Q: A lone arginine stands out among the acidic and hydrophobic residues of this site, on a DUF1232 domain-containing protein from the Bacteroidota/Chlorobiota group.

The target sequence is MGNYGRSEKDRQLTVDELTQGIAPEDEDEILDLVDRKLAERRRKHPIRTLLSDVGLLTRMVRDRTFSLAWSSRAVILGALLYFVLPTDATPDFLPVIGYLDDTVVLGIVIRRLSAEIDNYRLHLARR

The starting 64-residue minibinder is SRPERRIRFFRAFRDVILAKLAKNGDGDEDVARLFVRIIRRLAKDSSGELQRAVDEFERALRRR

Co-folded model of the target and the binder:
């Protein structure tokens, strides 16, 4: 599956680029936009696994009792920024844009941060 | 190359954002402004072409 492999690499590079441009002062604004987008998606087209993943990542960043390195926070914020971009109706004439599926981007980030997510689940279980 | 990939990436996102704002009005304008702020940080170390493209996009957002 050459197209799938190329598309995943391109989406990973997109998250890496966005992550490099994010600063700590952007965090609250990104999270507020995510809340708004989640509310919109819940009403229109709730893809339950997508919304669950966004919710998990948002909780990880907002949980002040969970220790998370900035490099990991920035990657999460990059994926969440990608989620809030208005790409739900990608133009057909821009094939590069057509590979901006939120489900795939979040899947890449979830895989990349699997250790941090496992630690967060343990953190929650200790409560 | 990395600089050429950045310009193509920015232009694709710019076009999508502008098309969405034209259809949906002001609902996504704060998303667009945040996007400009983030990409401008990336443009500081990139070619003048990316910097000019970001400036042009920001001017288009102000005219709305």
């Amino acid at each position: 599956m050459g197209n799938y492999g190329r598309s995943e690499k391109d989406r990973q590079l997109t998250v890496d680029e966005l992550t490099q441009g994010i600063a700590p002062e952007d965090e609250d604004e990104i999270l507020d936009l995510v809340d708004r987008k989640l509310a919109e998606r819940r009403r229109k087209h709730p893809i339950r696994t997508l919304l669950s993943d966004v919710g998990l990542l948002t909780r990880m960043v907002r949980d002040r009792t969970f220790s998370l390195a900035w490099s990991s926070r920035a990657v999460i914020l990059g994926a969440l920024l990608y989620f809030v971009l208005p790409t739900d109706a990608t133009p057909d004439f821009l094939p590069v844009i057509g590979y901006l599926d939120d489900t795939v981007v979040l899947g890449i980030v979830i895989r990349r941060l699997s250790a941090e997510i496992d630690n967060y689940r343990l953190h929650l279980a200790r409560r | 190359s990395r600089p050429e990939r950045r310009i193509r990436f920015f232009r694709a996102f710019r076009d999508v954002i502008l098309a969405k704002l034209a259809k949906n009005g002001d609902g996504d304008e704060d998303v667009a402004r945040l996007f400009v702020r983030i990409i401008r940080r990336l443009a500081k170390d990139s070619s003048g072409e990316l910097q000019r493209a970001v400036d042009e996009f920001e001017r288009a957002l102000r005219r709305r």

How do they fit together?

A: The structures are models, so every effect on binding is a prediction, not a measurement. That arginine is the target's Arg36, which pairs with Asp30 on the binder's second helix. The same helix lies across the target's Gly21 and Leu81, while the first helix runs from the target's Glu17 to the loop around Pro86. Each design is compared with the baseline, the best one so far.

Q: Suppose I introduce D30Y. What happens to binding?

A: Predicted binding decreases. The binder's Asp30 forms a salt bridge with the target's Arg36, and with tyrosine there the complex has no reliable pose. An uncharged ring probably suits this charged patch poorly. The baseline keeps Asp30.

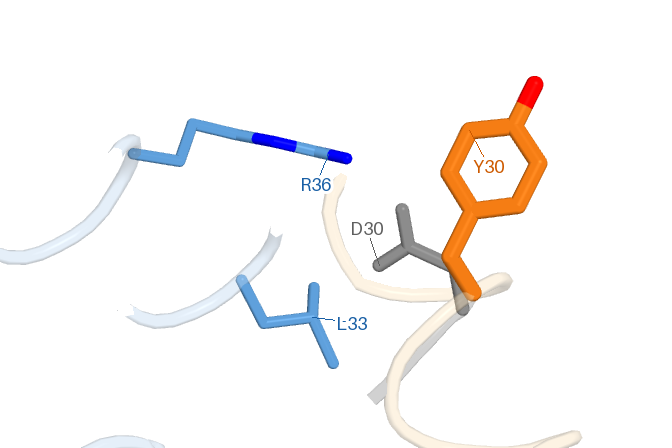
D30Y near the target's Leu33 and Arg36, with the old side chain gray, the new one orange and target residues blue. Throughout, dashed lines are the polar contacts of just the one model drawn; the text counts only contacts that most of the models share.

Q: How is binding affected by R5F?

A: Positively, in the prediction. Arg5, on the binder's first helix, only grazes the target's Asp10, whereas phenylalanine packs against the target's Leu13. The binder's Phe9 and Ala12 also pick up the target's Ile97 and Val96, respectively. A hydrophobic contact seems worth more here than a loosely placed charge. R5F joins the baseline.

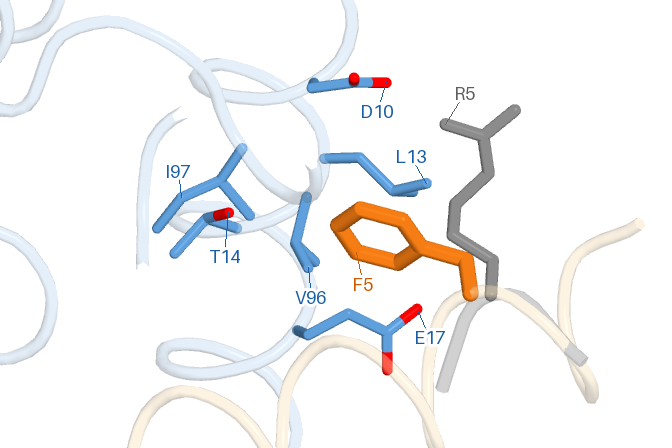
R5F with the target's Asp10, Leu13, Thr14 and Glu17.

Q: Does D30R/I38Y do anything to binding at all?

A: Yes, it is predicted to weaken it. In the baseline, Asp30 pairs with the target's Arg36, and Ile38, further along the second helix, rests on the target's Gly21 and Leu81. The edited binder finds no convincing placement. Tyrosine may be too bulky, but this design cannot separate the two edits. Neither is kept.

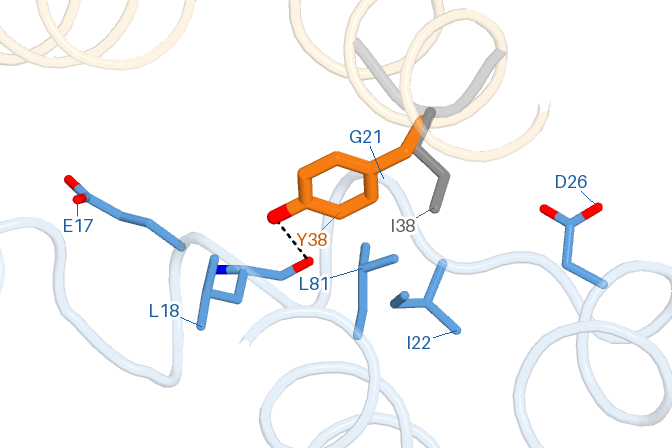
I38Y with the target's Gly21, Ile22 and Leu81.

Q: What happens if I introduce R41S?

A: Modeled binding decreases. The binder's Arg41, on the second helix, hydrogen-bonds to the backbone of the target's Gly21 and forms a salt bridge with its Asp26. Serine has neither the reach nor the charge, which may be why the pose becomes uncertain. Arg41 stays.

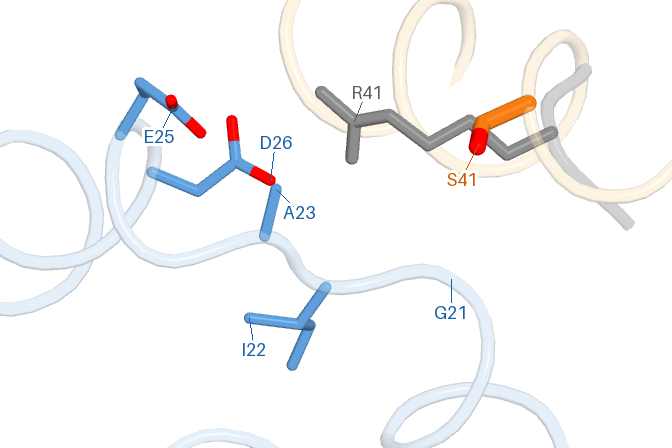
R41S with the target's Gly21, Glu25 and Asp26.

Q: How does G27E affect binding?

A: It doesn't, really, in the model. The backbone of the binder's Gly27 hydrogen-bonds to the target's Arg36, while glutamate ends up near the like-charged Glu40 of the target. Elsewhere, the binder's Phe9 gains the target's Leu18, and its Phe35 gains the target's Leu81. Repulsion and added packing may cancel. The baseline is unchanged.

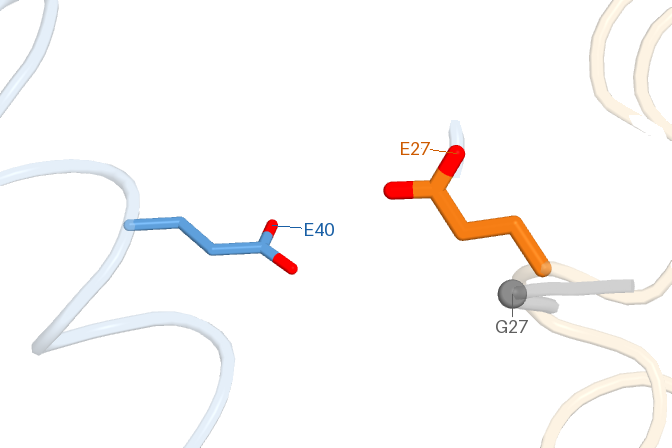
G27E beside the target's Glu40.

Q: Does V16N/I38V do anything to binding?

A: Yes, it strengthens predicted binding. Val16, on the first helix, packs on the target's Pro86 and Phe93. Asparagine keeps Phe93, meets Thr87 and hydrogen-bonds to the backbone of Ala89, a plausible benefit of an amide beside a loop. At binder position 38, the smaller valine retains the target's Gly21 and Leu81 and adds Ile22, and the binder's Arg41 now packs on Gly21 too. Either edit could be responsible, and both enter the baseline.

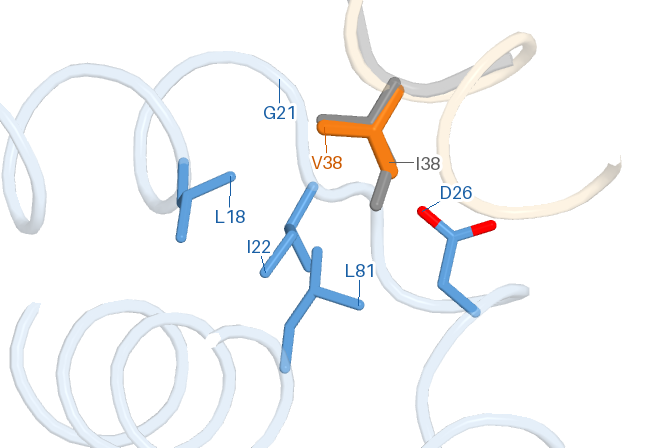
I38V with the target's Gly21, Ile22 and Leu81.

Q: Say I introduce A19V. What happens?

A: Binding is expected to decrease. Ala19, on the binder's first helix, just brushes the target's Ala89 and Thr90, and valine makes no lasting contact. So small a change in contacts doesn't explain the loss, though valine's lower helix propensity could contribute. Ala19 stays.

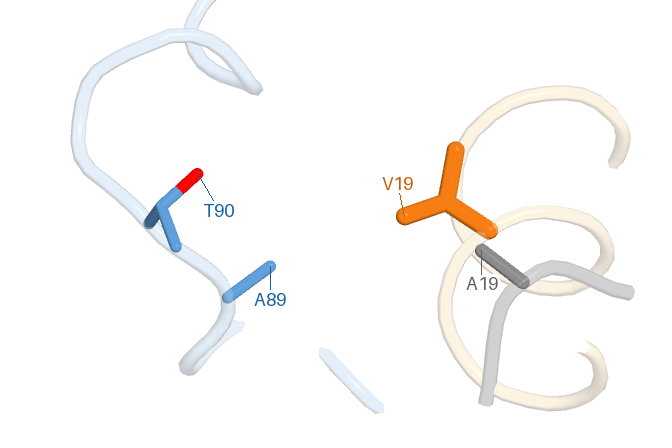
A19V near the target's Ala89 and Thr90.

Q: How is binding affected by F9Y/D28E?

A: Negatively, by the prediction. The binder's Phe9 packs on the target's Thr14, Glu17, Leu18 and Ile97, but tyrosine rests on Pro91 instead. The binder's Asp28 has a salt bridge with the target's Arg36, whereas glutamate touches Pro86 and sits near the like-charged Glu40. Both positions lose their partners, so the cost can't be assigned to one. Neither edit is kept.

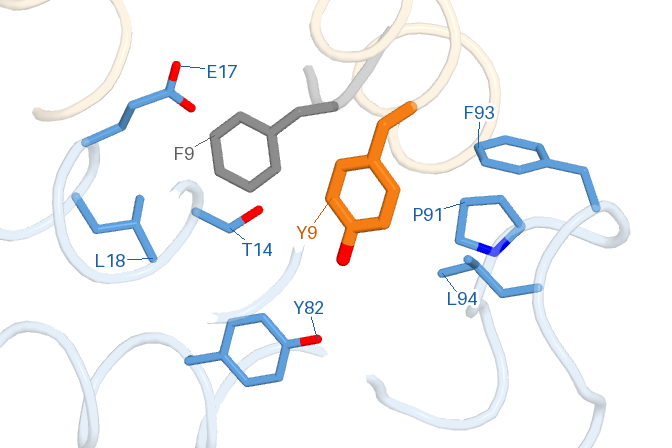
F9Y with the target's Thr14, Glu17, Leu18 and Pro91.

Q: Does L34Y/L42M change binding at all?

A: Yes, it weakens it in the model. Leu34, on the second helix, packs on the target's Asp26, Glu29, Ile30 and Leu81. Tyrosine keeps these, adds Leu33 and hydrogen-bonds to Asp26. The binder's Leu42 covers the target's Glu17, Gln20 and Gly21, while methionine holds only Glu17.

Other contacts shift both ways. The binder's Asn16, Lys20 and Phe35 gain some, but its Phe5, Val31 and Val38 lose the target's Asp10, Leu33 and Ile22, respectively. A new hydrogen bond evidently needn't improve the whole fit. Both leucines remain.

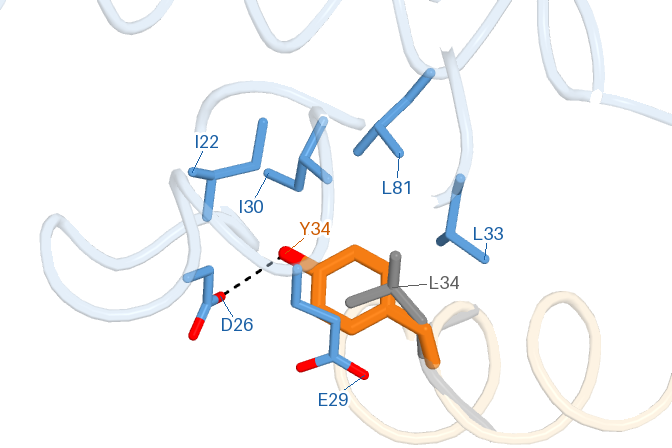
L34Y with the target's Asp26, Glu29, Ile30, Leu33 and Leu81.

Q: What happens when I introduce D30H/V31W?

A: Predicted binding decreases sharply. The baseline's Asp30 pairs with the target's Arg36, and its Val31 nestles against the target's Leu33, Val84 and Leu85. No trustworthy pose emerges after the edits. Losing the charge, crowding the valine's space with tryptophan, or both could account for it. The baseline stands.

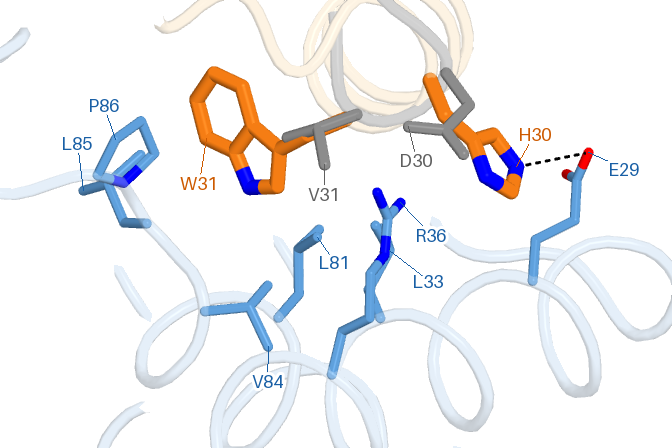
D30H/V31W with the target's Leu33, Arg36, Val84 and Leu85.

Q: How is binding affected by V38Y?

A: Very negatively, in the prediction. The binder's Val38 fits against the target's Gly21, Ile22 and Leu81, and with tyrosine the model cannot settle on an arrangement. Glycine lets a neighboring helix approach closely, so there is probably room for valine or isoleucine but not a large ring. That also fits the earlier design containing I38Y. Val38 stays.

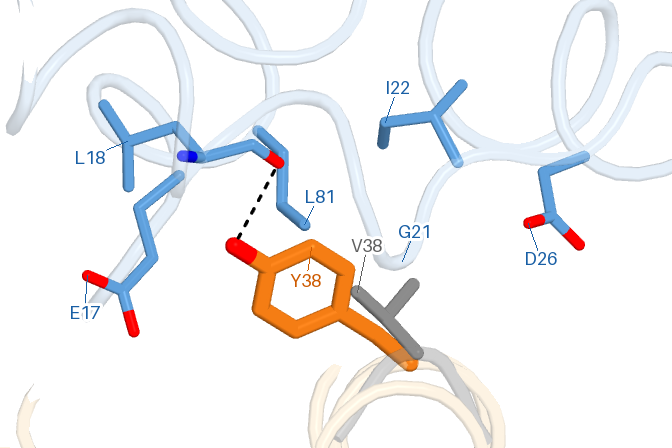
V38Y with the target's Gly21, Ile22 and Leu81.

Q: Does L42V do anything to binding?

A: Not really, it is predicted to be neutral. The binder's Leu42 touches the target's Glu17, Gln20 and Gly21, and valine reaches only Gln20. Meanwhile, the binder's Phe13 gains the target's Thr87. The leucine's extra packing appears dispensable, but with no clear gain the baseline is unchanged.

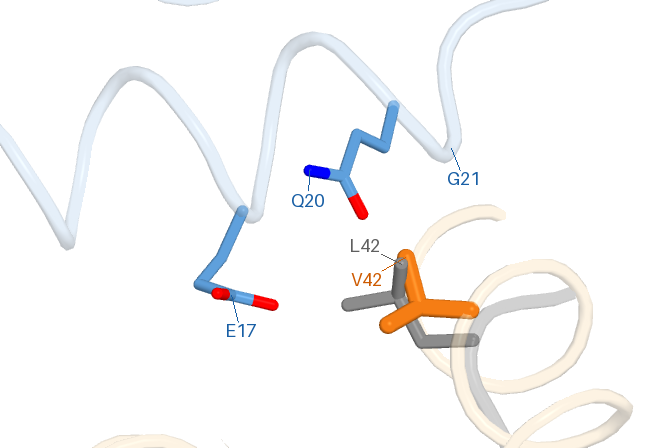
L42V with the target's Glu17, Gln20 and Gly21.

Q: Suppose I introduce R2K/R41Y. What happens to binding?

A: Computed binding decreases steeply. Arg2, at the start of the first helix, forms a salt bridge with the target's Glu17. The binder's Arg41 packs on the target's Gly21, bonds to its backbone and pairs with Asp26. The new design has no dependable pose. Lysine keeps its charge and tyrosine doesn't, so given R41S, position 41 is the likelier cause, though it isn't isolated here. Both arginines stay.

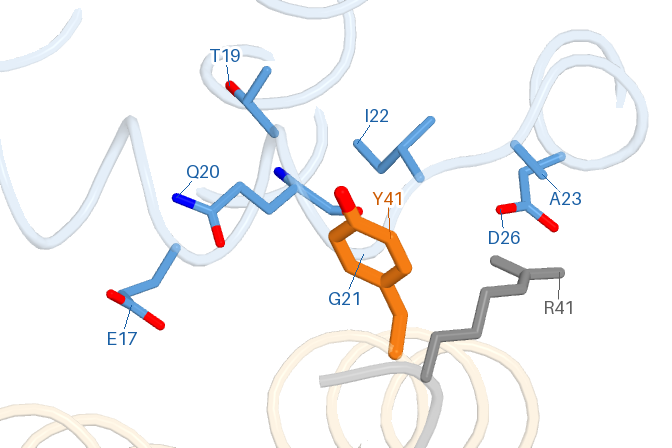
R41Y laid onto the baseline's pose, with the target's Gly21 and Asp26.

Q: How does D30I affect binding?

A: Negatively, and the predicted loss is large. The binder's Asp30 salt bridge to the target's Arg36 disappears, and isoleucine only skims the target's Glu29, Leu33 and Arg36. As with tyrosine, an uncharged side chain seems to offer little in exchange. The edit is dropped.

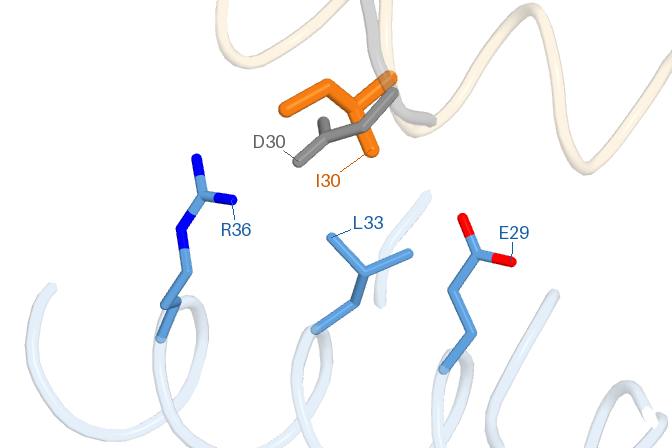
D30I with the target's Glu29, Leu33 and Arg36.

Q: Does R6Y/D30F do anything to binding at all?

A: Yes, it is expected to weaken it greatly. Arg6, on the first helix, packs on the target's Glu17 and forms a salt bridge with it, while the binder's Asp30 pairs with the target's Arg36. With rings at both positions, the placement is unresolved. D30F resembles the other uncharged replacements at that position, but R6Y's share is unknown. Neither is carried forward.

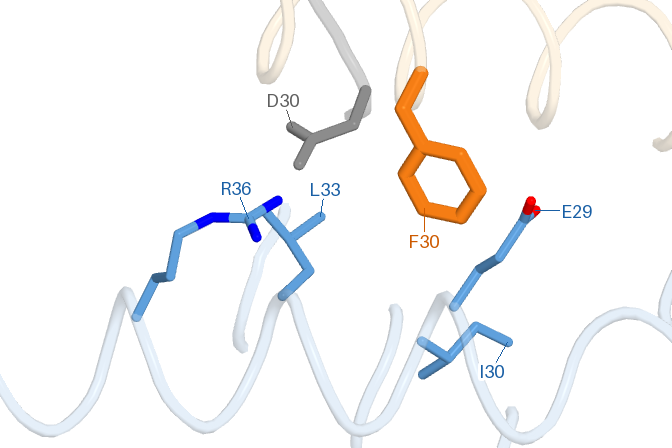
D30F with the target's Glu29, Leu33 and Arg36.

Q: What happens if I introduce D30R/L42V?

A: Predicted binding increases. Where the binder's Asp30 pairs with the target's Arg36, arginine forms salt bridges with the target's Glu29 and Asp32 and packs on Leu33, despite the like charge of Arg36 nearby. The binder's Val42 again keeps only the target's Gln20, and its Leu34 loses the target's Glu29.

Since L42V alone is neutral on the same baseline, D30R probably supplies the gain, which also points to the tyrosine as the trouble in D30R/I38Y. This patch appears to offer partners for either charge. Both edits join the baseline.

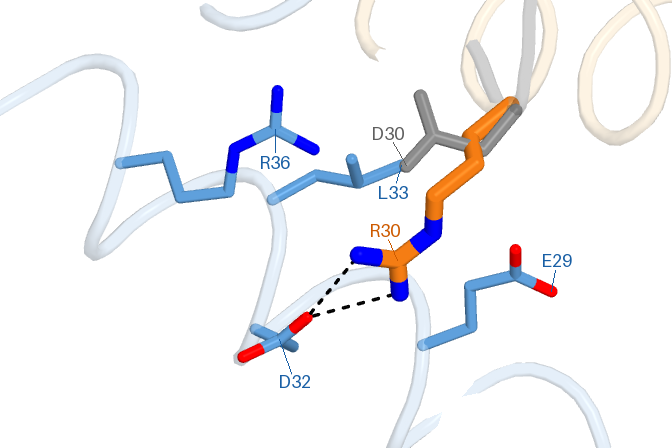
D30R with the target's Glu29, Asp32, Leu33 and Arg36.

Q: How is binding affected by F9M?

A: Positively, according to the model. In this baseline the binder's Phe9 packs on the target's Thr14, Glu17 and Leu18. Methionine keeps Thr14 and Glu17 and trades Leu18 for Ile97, while the binder's Arg2 gains packing on Glu17. A flexible hydrophobic chain may follow this surface better than a rigid ring. F9M is carried forward.

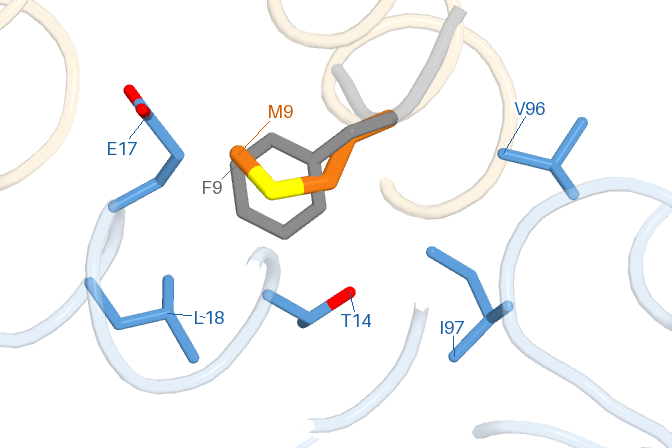
F9M with the target's Thr14, Glu17, Leu18 and Ile97.

Q: Does R6Q do anything to binding?

A: Yes, it strengthens it in the prediction. The binder's Arg6 has a salt bridge with the target's Glu17 and a hydrogen bond to Gln20. Glutamine gives these up but hydrogen-bonds to Glu17 and still packs on it. The binder's Phe5, Met9 and Ala12 all gain the target's Tyr4, while its Arg2, Arg8 and Val42 lose the target's Leu13, Val96 and Gln20, respectively. The packing around Tyr4 may outweigh these losses, especially as the binder's Arg2 still pairs with Glu17. R6Q is kept.

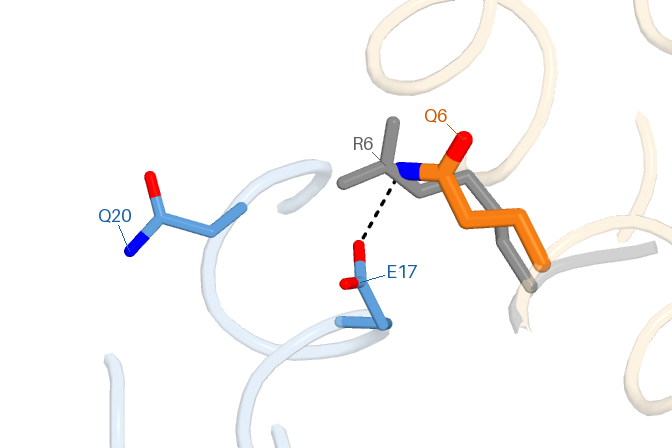
R6Q with the target's Glu17 and Gln20.

Q: Which design is best overall?

A: The one carrying R5F/R6Q/F9M/V16N/D30R/I38V/L42V. It is predicted to bind far better than the start, with a confidently modeled interface.

Its sequence is SRPEFQIRMFRAFRDNILAKLAKNGDGDERVARLFVRVIRRVAKDSSGELQRAVDEFERALRRR

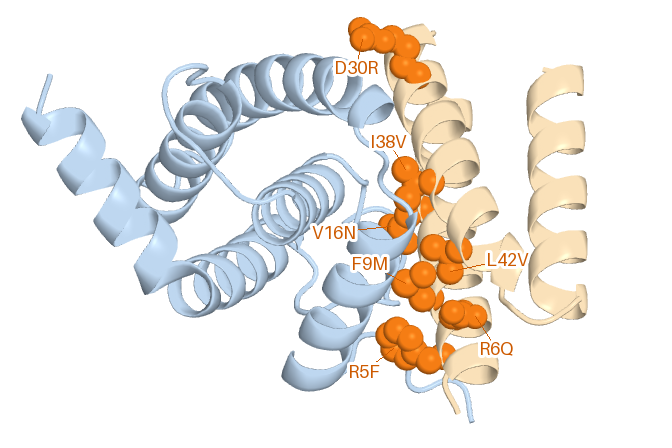
The final complex, with the target pale blue, the binder pale orange and side chains that differ from the start as orange spheres.

Q: So what does this target want from a binder?

A: On the first helix, the predictions favor hydrophobic side chains at positions 5 and 9, phenylalanine and methionine, against the target's Tyr4 and the helix around Thr14. Arg2 and a polar Gln6 share the target's Glu17. The binder's Phe13 and Ile17 pack on the target's Leu85 and Pro86, its Asn16 hydrogen-bonds to the adjoining loop, and its Lys20 pairs with the target's Asp88, although none of these four is tested alone.

On the second helix, they favor modestly sized aliphatic residues at 31, 34 and 38, over the target's Leu33, Leu81 and Gly21, with positive charges alongside. The binder's Arg30 meets the target's Glu29 and Asp32, its Arg37 meets Asp26, and its Arg41 meets Glu25, Asp26 and the Gly21 backbone. Position 42 tolerates leucine or valine.

The predictions argue against an uncharged residue at binder position 30, a large ring at 38, valine at 19 and the loss of Arg41. Large rings at 31 and 34 and tyrosine at 6 and 9 also look unfavorable, though that evidence comes only from paired edits.